A glutamate stands on a helix of the target, an ArsR family transcriptional regulator from Thermococcus peptonophilus, between a charged loop and a pair of lysines, with a more hydrophobic strand surface nearby. The binder is a nanobody, numbered sequentially along its chain, as is the target. Every structure and binding outcome here is computed, and none has been measured.

Target: MCNERQCKPPENAPPKWLRLRNFVRALRFQTRWLIIECIGEDSRSTNEIYDCLTKKGEQLTKSGLYYHLSELKNAGIIEVAGYIEDGAGAPEKLWKLKTKKIVINLVGEE

Starting binder: DVQLVESGGGLVQPGGSLRLSCAASGDISSINRMGWYRQAPGKQRELVATIYKDGRRAYADSVKGRFTISRDNAKNTVYLQMNSLRPEDTAVYYCNAPALSADAPYVDYWGQGTLVTVSS

The two are predicted to dock like this:
Amino acid sequence: MCNERQCKPPENAPPKWLRLRNFVRALRFQTRWLIIECIGEDSRSTNEIYDCLTKKGEQLTKSGLYYHLSELKNAGIIEVAGYIEDGAGAPEKLWKLKTKKIVINLVGEE
Amino acid sequence: DVQLVESGGGLVQPGGSLRLSCAASGDISSINRMGWYRQAPGKQRELVATIYKDGRRAYADSVKGRFTISRDNAKNTVYLQMNSLRPEDTAVYYCNAPALSADAPYVDYWGQGTLVTVSS
């Protein structure tokens, strides 16, 4: 945020209760837990995650998968590890877990 | 079962180059891509590059323009050409090949790792 008197970048890390709420909202769907399992400790493309979910019996469209992935990314649970270049449309993303555990101390420092 | 054997690691000065190779053997028909991860001390293992059988490639942002992955399908071997090496590239480099299992999570095959040290 900039004005005539000073220019400051946004420095607002969300408080711990808001971070917890955002994680709960992101992880309240079983499908998102299955996506995390399909990714595991490594990187998986969107198509690889889709194939994994299909084998698990999920009836999910590609656009439904993109929405779940976007929500997990916005919550800070997954991130893009790379892009697959294929010359046919937008590059496909490789996804990885950004975090393997969520720790929120009920008392004391974050 | 799949076996992955890496080679080509070593000590190199900043700005130098190394070429890693990874040969795959065993039941490789289920493998659609092979690639490289690296792990520096105290850090999570991270993707470096991967290449599909059809030649499509992906790179981590940190290595784009400096590293090139390639494959020799006749030898079932992938190569990582690492140029303009920096101290932050120091890590154990692991060859990786994911295979989709019948039970639906991917099974990852890993090499034993090869150490790359970039230091003056």
């Amino acid at each position: 945020m900039c004005n005539e008197r000073q220019c400051k970048p946004p420095e607002n890390a969300p408080p711990k209760w808001l971070r917890l709420r955002n994680f709960v909202r992101a992880l309240r769907f079983q499908t998102r837990w299955l996506i995390i399992e399909c990714i595991g400790e490594d990187s998986r493309s969107t198509n690889e995650i889709y194939d994994c979910l299909t084998k698990k019996g999920e009836q999910l469209t590609k656009s439904g998968l993109y929405y779940h992935l976007s929500e997990l990314k916005n919550a800070g649970i997954i991130e893009v590890a790379g892009y697959i270049e294929d010359g046919a449309g937008a590059p496909e993303k490789l996804w990885k877990l950004k975090t393997k555990k969520i720790v929120i101390n009920l008392v004391g420092e974050e | 079962d799949v076996q992955l054997v890496e080679s080509g690691g070593g000590l190199v000065q900043p700005g130098g180059s190394l070429r890693l190779s990874c040969a795959a053997s065993g039941d490789i028909s289920s493998i659609n891509r092979m690639g490289w991860y690296r792990q520096a001390p105290g850090k999570q293992r991270e993707l470096v590059a991967t290449i599909y059988k059809d030649g499509r490639r992906a790179y981590a942002d940190s290595v784009k323009g400096r590293f090139t992955i390639s494959r020799d399908n006749a030898k079932n071997t992938v190569y990582l050409q690492m140029n303009s090496l920096r101290p932050e590239d120091t890590a154990v480099y692991y060859c990786n090949a994911p295979a989709l299992s019948a039970d639906a999570p991917y099974v990852d095959y890993w090499g034993q790792g090869t150490l790359v040290t970039v230091s003056s």

That glutamate is E48, and the binder meets it with R33, Y52 and Y106. The binder's CDR2 lies along the target's strand at I84, its CDR3 reaches the helix at K55, and its framework covers the loop at D42 and S43. Each variant mutates the incumbent, the best design so far.

Q: Would I regret ordering R33L, Y52L, S101Y and A104W together?

A: Probably; predicted binding gets far worse, and the variant has no reliable pose. In the incumbent, R33 in CDR1 forms a salt bridge with the target's E48, and Y52 in CDR2 hydrogen-bonds to it. Leucine can do neither. CDR3 also gains bulky rings near the target's K55, so the blame cannot be assigned.

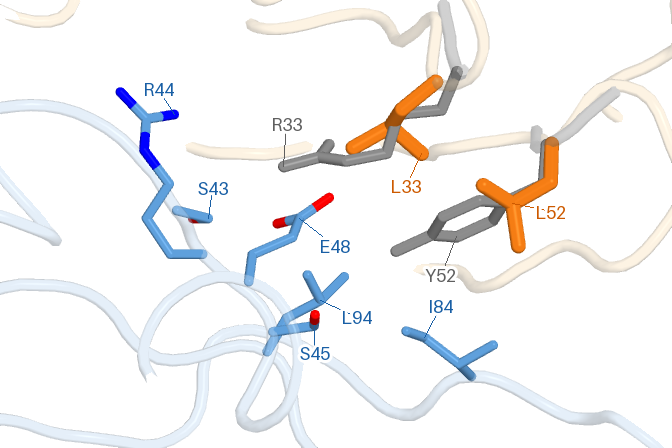
R33L and Y52L laid onto the earlier pose near target S43, E48 and I84, with old side chains gray, new ones orange and target residues blue. Only one of the repeated predictions is pictured each time, with dashes for its possible hydrogen bonds; the text counts only contacts that most of the models share.

Q: Does the P98A, D103G variant hold on to the target more tightly?

A: Seemingly not; its predicted grip stays similar, and the incumbent stays. Proline and alanine at 98 both just graze the target's R44, while neither residue at 103 makes a steady contact. Contacts shift elsewhere, but these CDR3 side chains appear to contribute little.

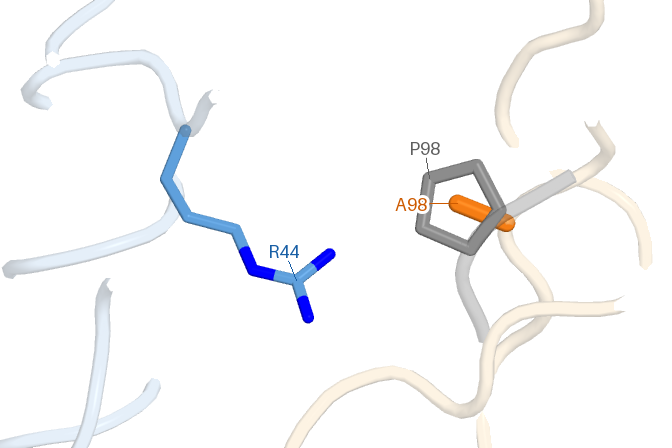
P98A beside target R44.

Q: What happens to affinity when A58I and A104P are introduced?

A: Predicted affinity falls. In CDR2, I58 adds the target's L94 to the I84 contact that alanine made, while P104 in CDR3 loses alanine's faint touch on the helix. Framework residues Y37 and R45 let go of the target's D42, suggesting that the extra packing comes with a shifted fit.

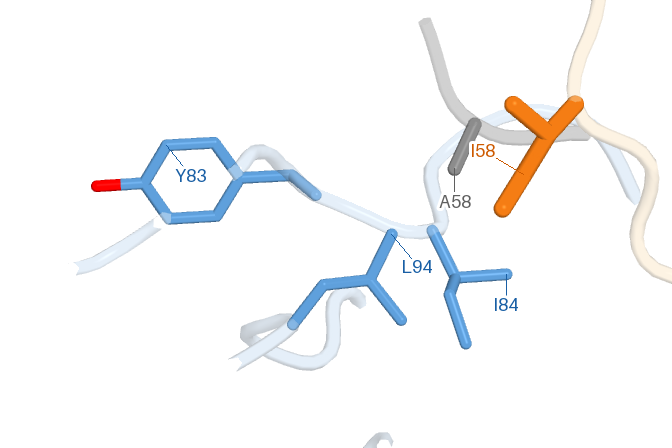
A58I beside target Y83, I84 and L94.

Q: Good or bad for binding: Y52G, R56H, L100K and D108Y?

A: Very bad, by prediction, with no dependable pose. The mutations replace Y52 and R56, which lie against the target's I84, and D108, which pairs with its R44. They also put a positive charge where L100 packs on the target's positive K55. Any of these could hurt.

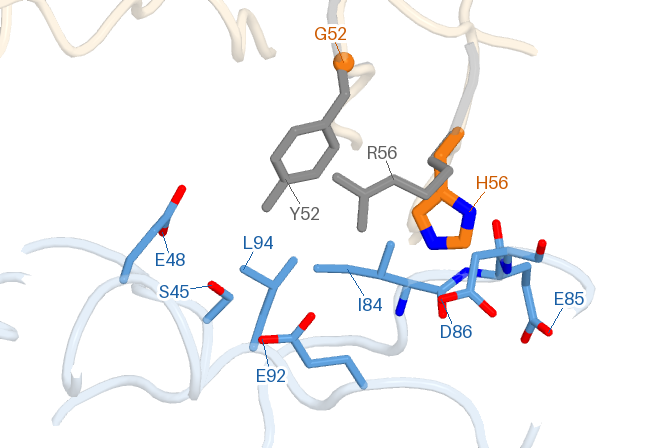
R56H and Y52G laid onto the earlier pose near target E48, I84 and E92.

Q: Rank P105I against the incumbent: which binds more strongly?

A: The variant appears stronger in the prediction and becomes the incumbent. Proline in CDR3 only brushes the target's E37 and C52, whereas isoleucine packs against E37. Its neighbours settle too: the backbone of A104 hydrogen-bonds to the target's K56, and Y106 packs on C52. Further off, R56 pairs with the target's E92. Removing proline's backbone constraint may help as much as the new side chain.

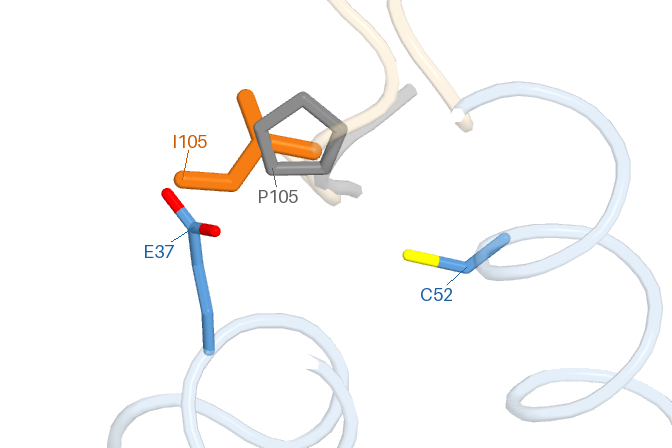
P105I beside target E37 and C52.

Q: Would I regret ordering S101G with D108S?

A: Probably; predicted binding gets worse. G101 keeps serine's hydrogen bond to the target's K55, which uses the binder's backbone. At the end of CDR3, S108 gives up a salt bridge with the target's R44 for a hydrogen bond to D42. Framework R45 also loses its salt bridge with D42.

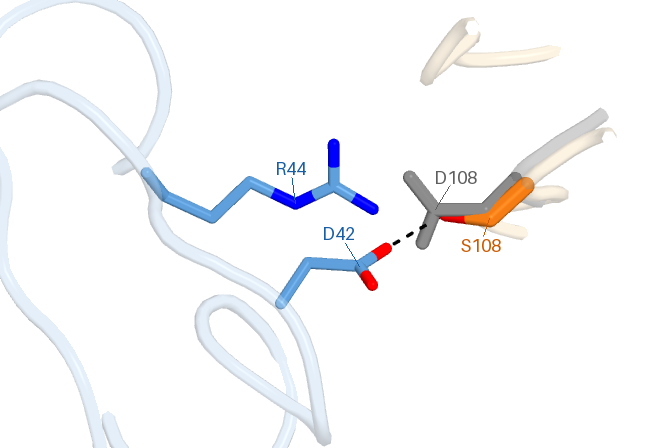
D108S beside target D42 and R44.

Q: Does the R33N, L100T, A104Q, Y106F variant hold on more tightly?

A: Seemingly not; its predicted grip loosens drastically, and no pose can be trusted. N33 lacks the charge that paired with the target's E48, and F106 lacks the hydroxyl that likely bonded to E48's backbone. T100 offers less hydrophobic surface to the helix, and Q104 adds bulk beside the target's lysines. Their separate costs are unknown.

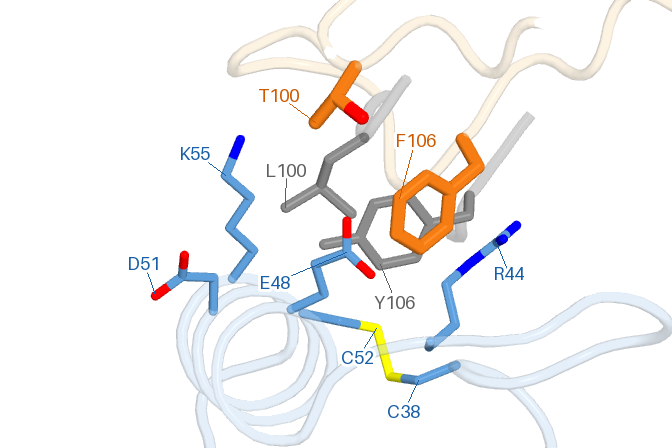
Y106F and L100T near target R44, E48, C52 and K55.

Q: What happens to affinity when D108S is introduced alone?

A: Predicted affinity falls, so this mutation could account for the loss seen with S101G. The binder's aspartate sits close to the target's like-charged D42, and serine turns that clash into a hydrogen bond. But the salt bridge to the target's R44 goes, as does the one from binder R45 to D42. The charge network seems worth more than the relief.

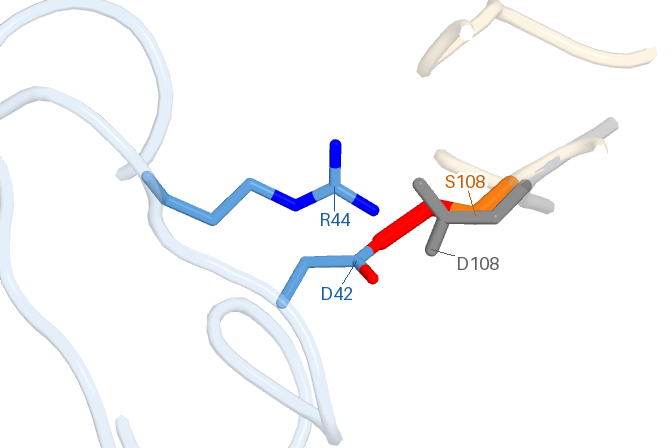
D108S beside target D42 and R44.

Q: Good or bad for binding: A102D with D108S?

A: Neither, by prediction, and the incumbent stays. S108 makes the same trade as before, while position 102 in CDR3 goes from grazing the target's K55 to forming a salt bridge with it. Since D108S alone is a loss, A102D appears to make up the difference.

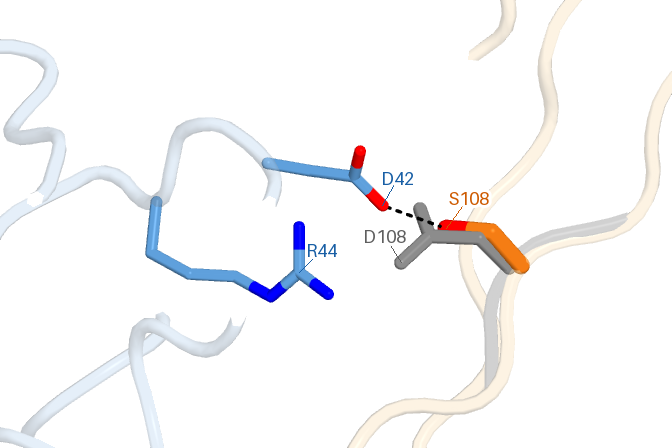
D108S beside target D42 and R44.

Q: Rank A104M against the incumbent: which binds more strongly?

A: The incumbent, by a wide predicted margin. Alanine nestles against the target's K55 and K56, with its backbone bonded to K56. Methionine keeps only the K55 packing, and binder S101 loses its own bond to K55. A long side chain probably props CDR3 away from the helix.

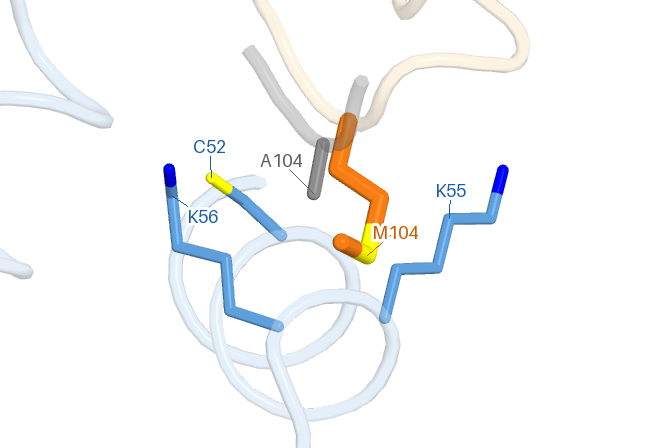
A104M beside target C52, K55 and K56.

Q: Would I regret ordering R33H with D108A?

A: Probably; predicted binding gets far worse. Arginine pairs with the target's E48 and bonds to the backbone of S43, whereas histidine hardly reaches either. A108 loses the salt bridge to the target's R44 and offers no hydrogen bond in return. Polar links fail at both positions, and either may drive the drop.

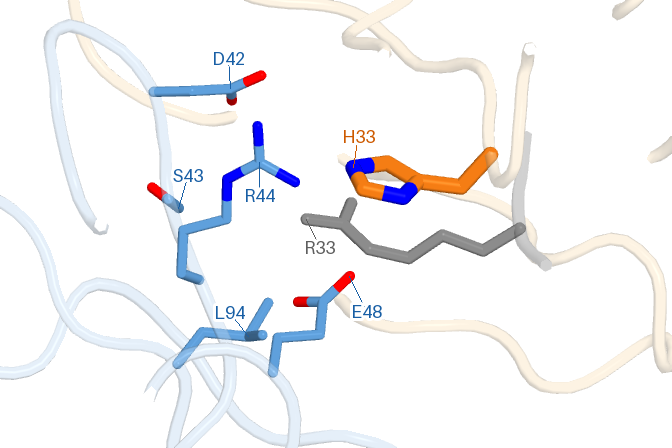
R33H near target S43, R44 and E48.

Q: Does the R57Y, A58F, L100Y, A104I variant hold on more tightly?

A: Seemingly not; its predicted grip loosens greatly. In CDR2, Y57 keeps the backbone hydrogen bond to the target's E85 and adds packing there, while F58 moves from I84 to G82 and L94. In CDR3, Y100 gives up leucine's packing on the target's D51, C52 and K55, and I104 loses the bond to K56. Larger side chains seem to fit the helix poorly.

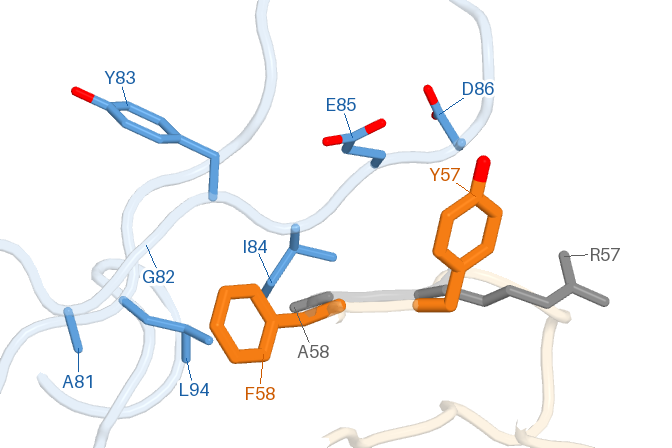
R57Y and A58F near target G82, I84, E85 and L94.

Q: What happens to affinity when L100I and Y106L are introduced?

A: Predicted affinity falls steeply. I100 keeps only the target's C52 among leucine's partners. L106 turns to the target's C38, abandoning tyrosine's packing on R44, E48 and C52 and its hydrogen bond to E48's backbone. Both replacements are hydrophobic, which suggests that shape or hydrogen bonding matters here as well.

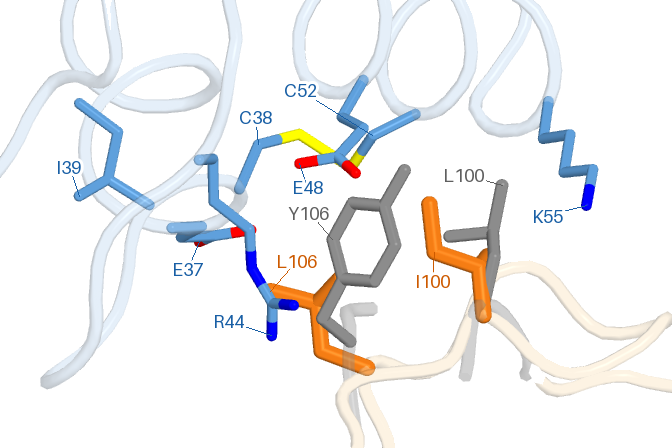
Y106L and L100I near target C38, R44, E48, C52 and K55.

Q: Good or bad for binding: A58G with A104G?

A: Good, by prediction, and both mutations pass into the new incumbent. G58 gives up alanine's packing on the target's I84, but framework L47 now rests on S43, A81 and L94. G104 sheds its packing on the target's lysines yet keeps the backbone bond to K56. Smaller residues may let the surfaces sit closer, though neither mutation is tested alone.

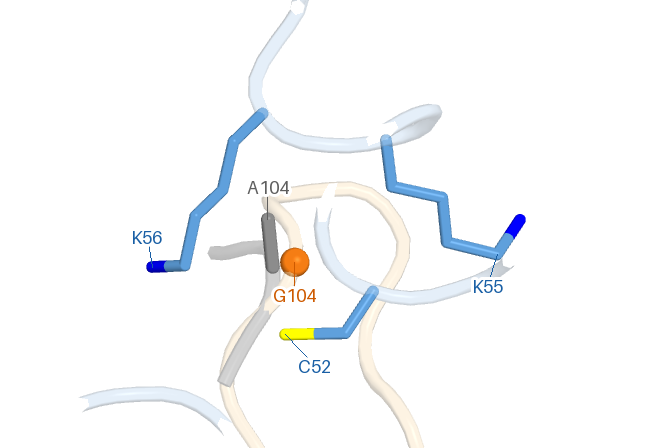
A104G beside target C52, K55 and K56.

Q: Rank R33S, A99R, A102D and D103G together against the incumbent: which binds more strongly?

A: The variant is predicted to be stronger, and all its mutations carry forward. S33 replaces the salt bridge to the target's E48 with a hydrogen bond, and removes a positive charge near R44. D102 again pairs with the target's K55, this time with D108 intact. R99 makes no steady contact, and G103 only grazes the lysines. D102 has earlier support, but the credit belongs to the set.

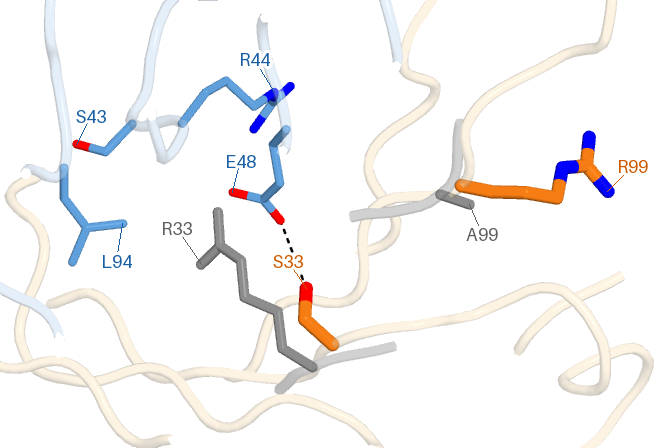
R33S and A99R with target S43, R44, E48 and L94.

Q: Would I regret ordering L100D?

A: Probably; predicted binding gets far worse. An acid might seem to suit the target's K55, but leucine packs across D51, C52 and K55, and aspartate scarcely meets the lysine. Binder S33, D102 and G104 all lose their polar links too. Position 100 appears to be a hydrophobic anchor for CDR3, and the target's D51 may also repel an acid.

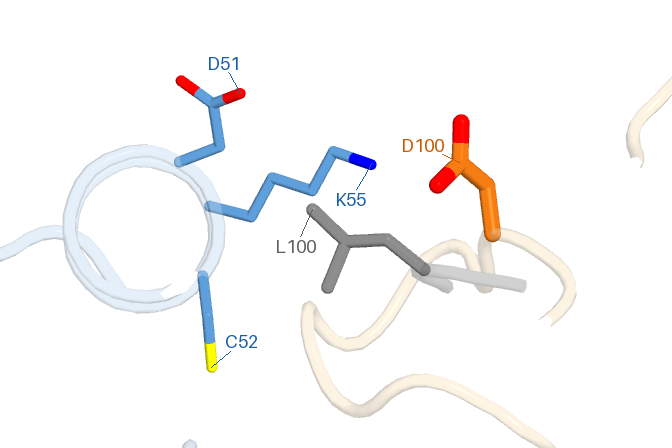
L100D beside target D51, C52 and K55.

The best design overall carries R33S, A58G, A99R, A102D, D103G, A104G and P105I. It is predicted to bind far better than the start, with a confidently modelled interface.

Final binder: DVQLVESGGGLVQPGGSLRLSCAASGDISSINSMGWYRQAPGKQRELVATIYKDGRRGYADSVKGRFTISRDNAKNTVYLQMNSLRPEDTAVYYCNAPRLSDGGIYVDYWGQGTLVTVSS

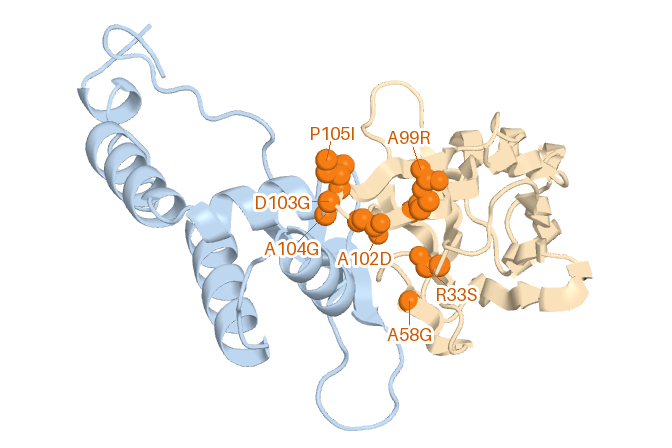
The final complex, with the target pale blue, the binder pale orange and side chains that differ from the start as orange spheres.

Along the target's helix, the predictions favor leucine at binder position 100, tyrosine at 106 and an acid at 102 facing K55. Position 104 does best with glycine or alanine, leaving its backbone free to reach K56, and isoleucine is preferred to proline at 105. The target's E48 takes hydrogen bonds from binder Y52 and from position 33, where serine can stand in for arginine.

At the target's loop, the predictions favor keeping binder D108 paired with R44 and R45 paired with D42, with Y37 and W110 packed alongside. On the strand side, the best design uses backbone bonds from R57 and Y59, a salt bridge from R56 to the target's E92, and a small residue at 58 beside the packing of L47 and T50 on the target's L94.

The predictions argue most clearly against bulk at 104, an acid at 100 and removing the charge at 108 without compensation. Large residues at 58 and replacements for Y52 or Y106 also fare poorly, though they are seen only alongside other mutations.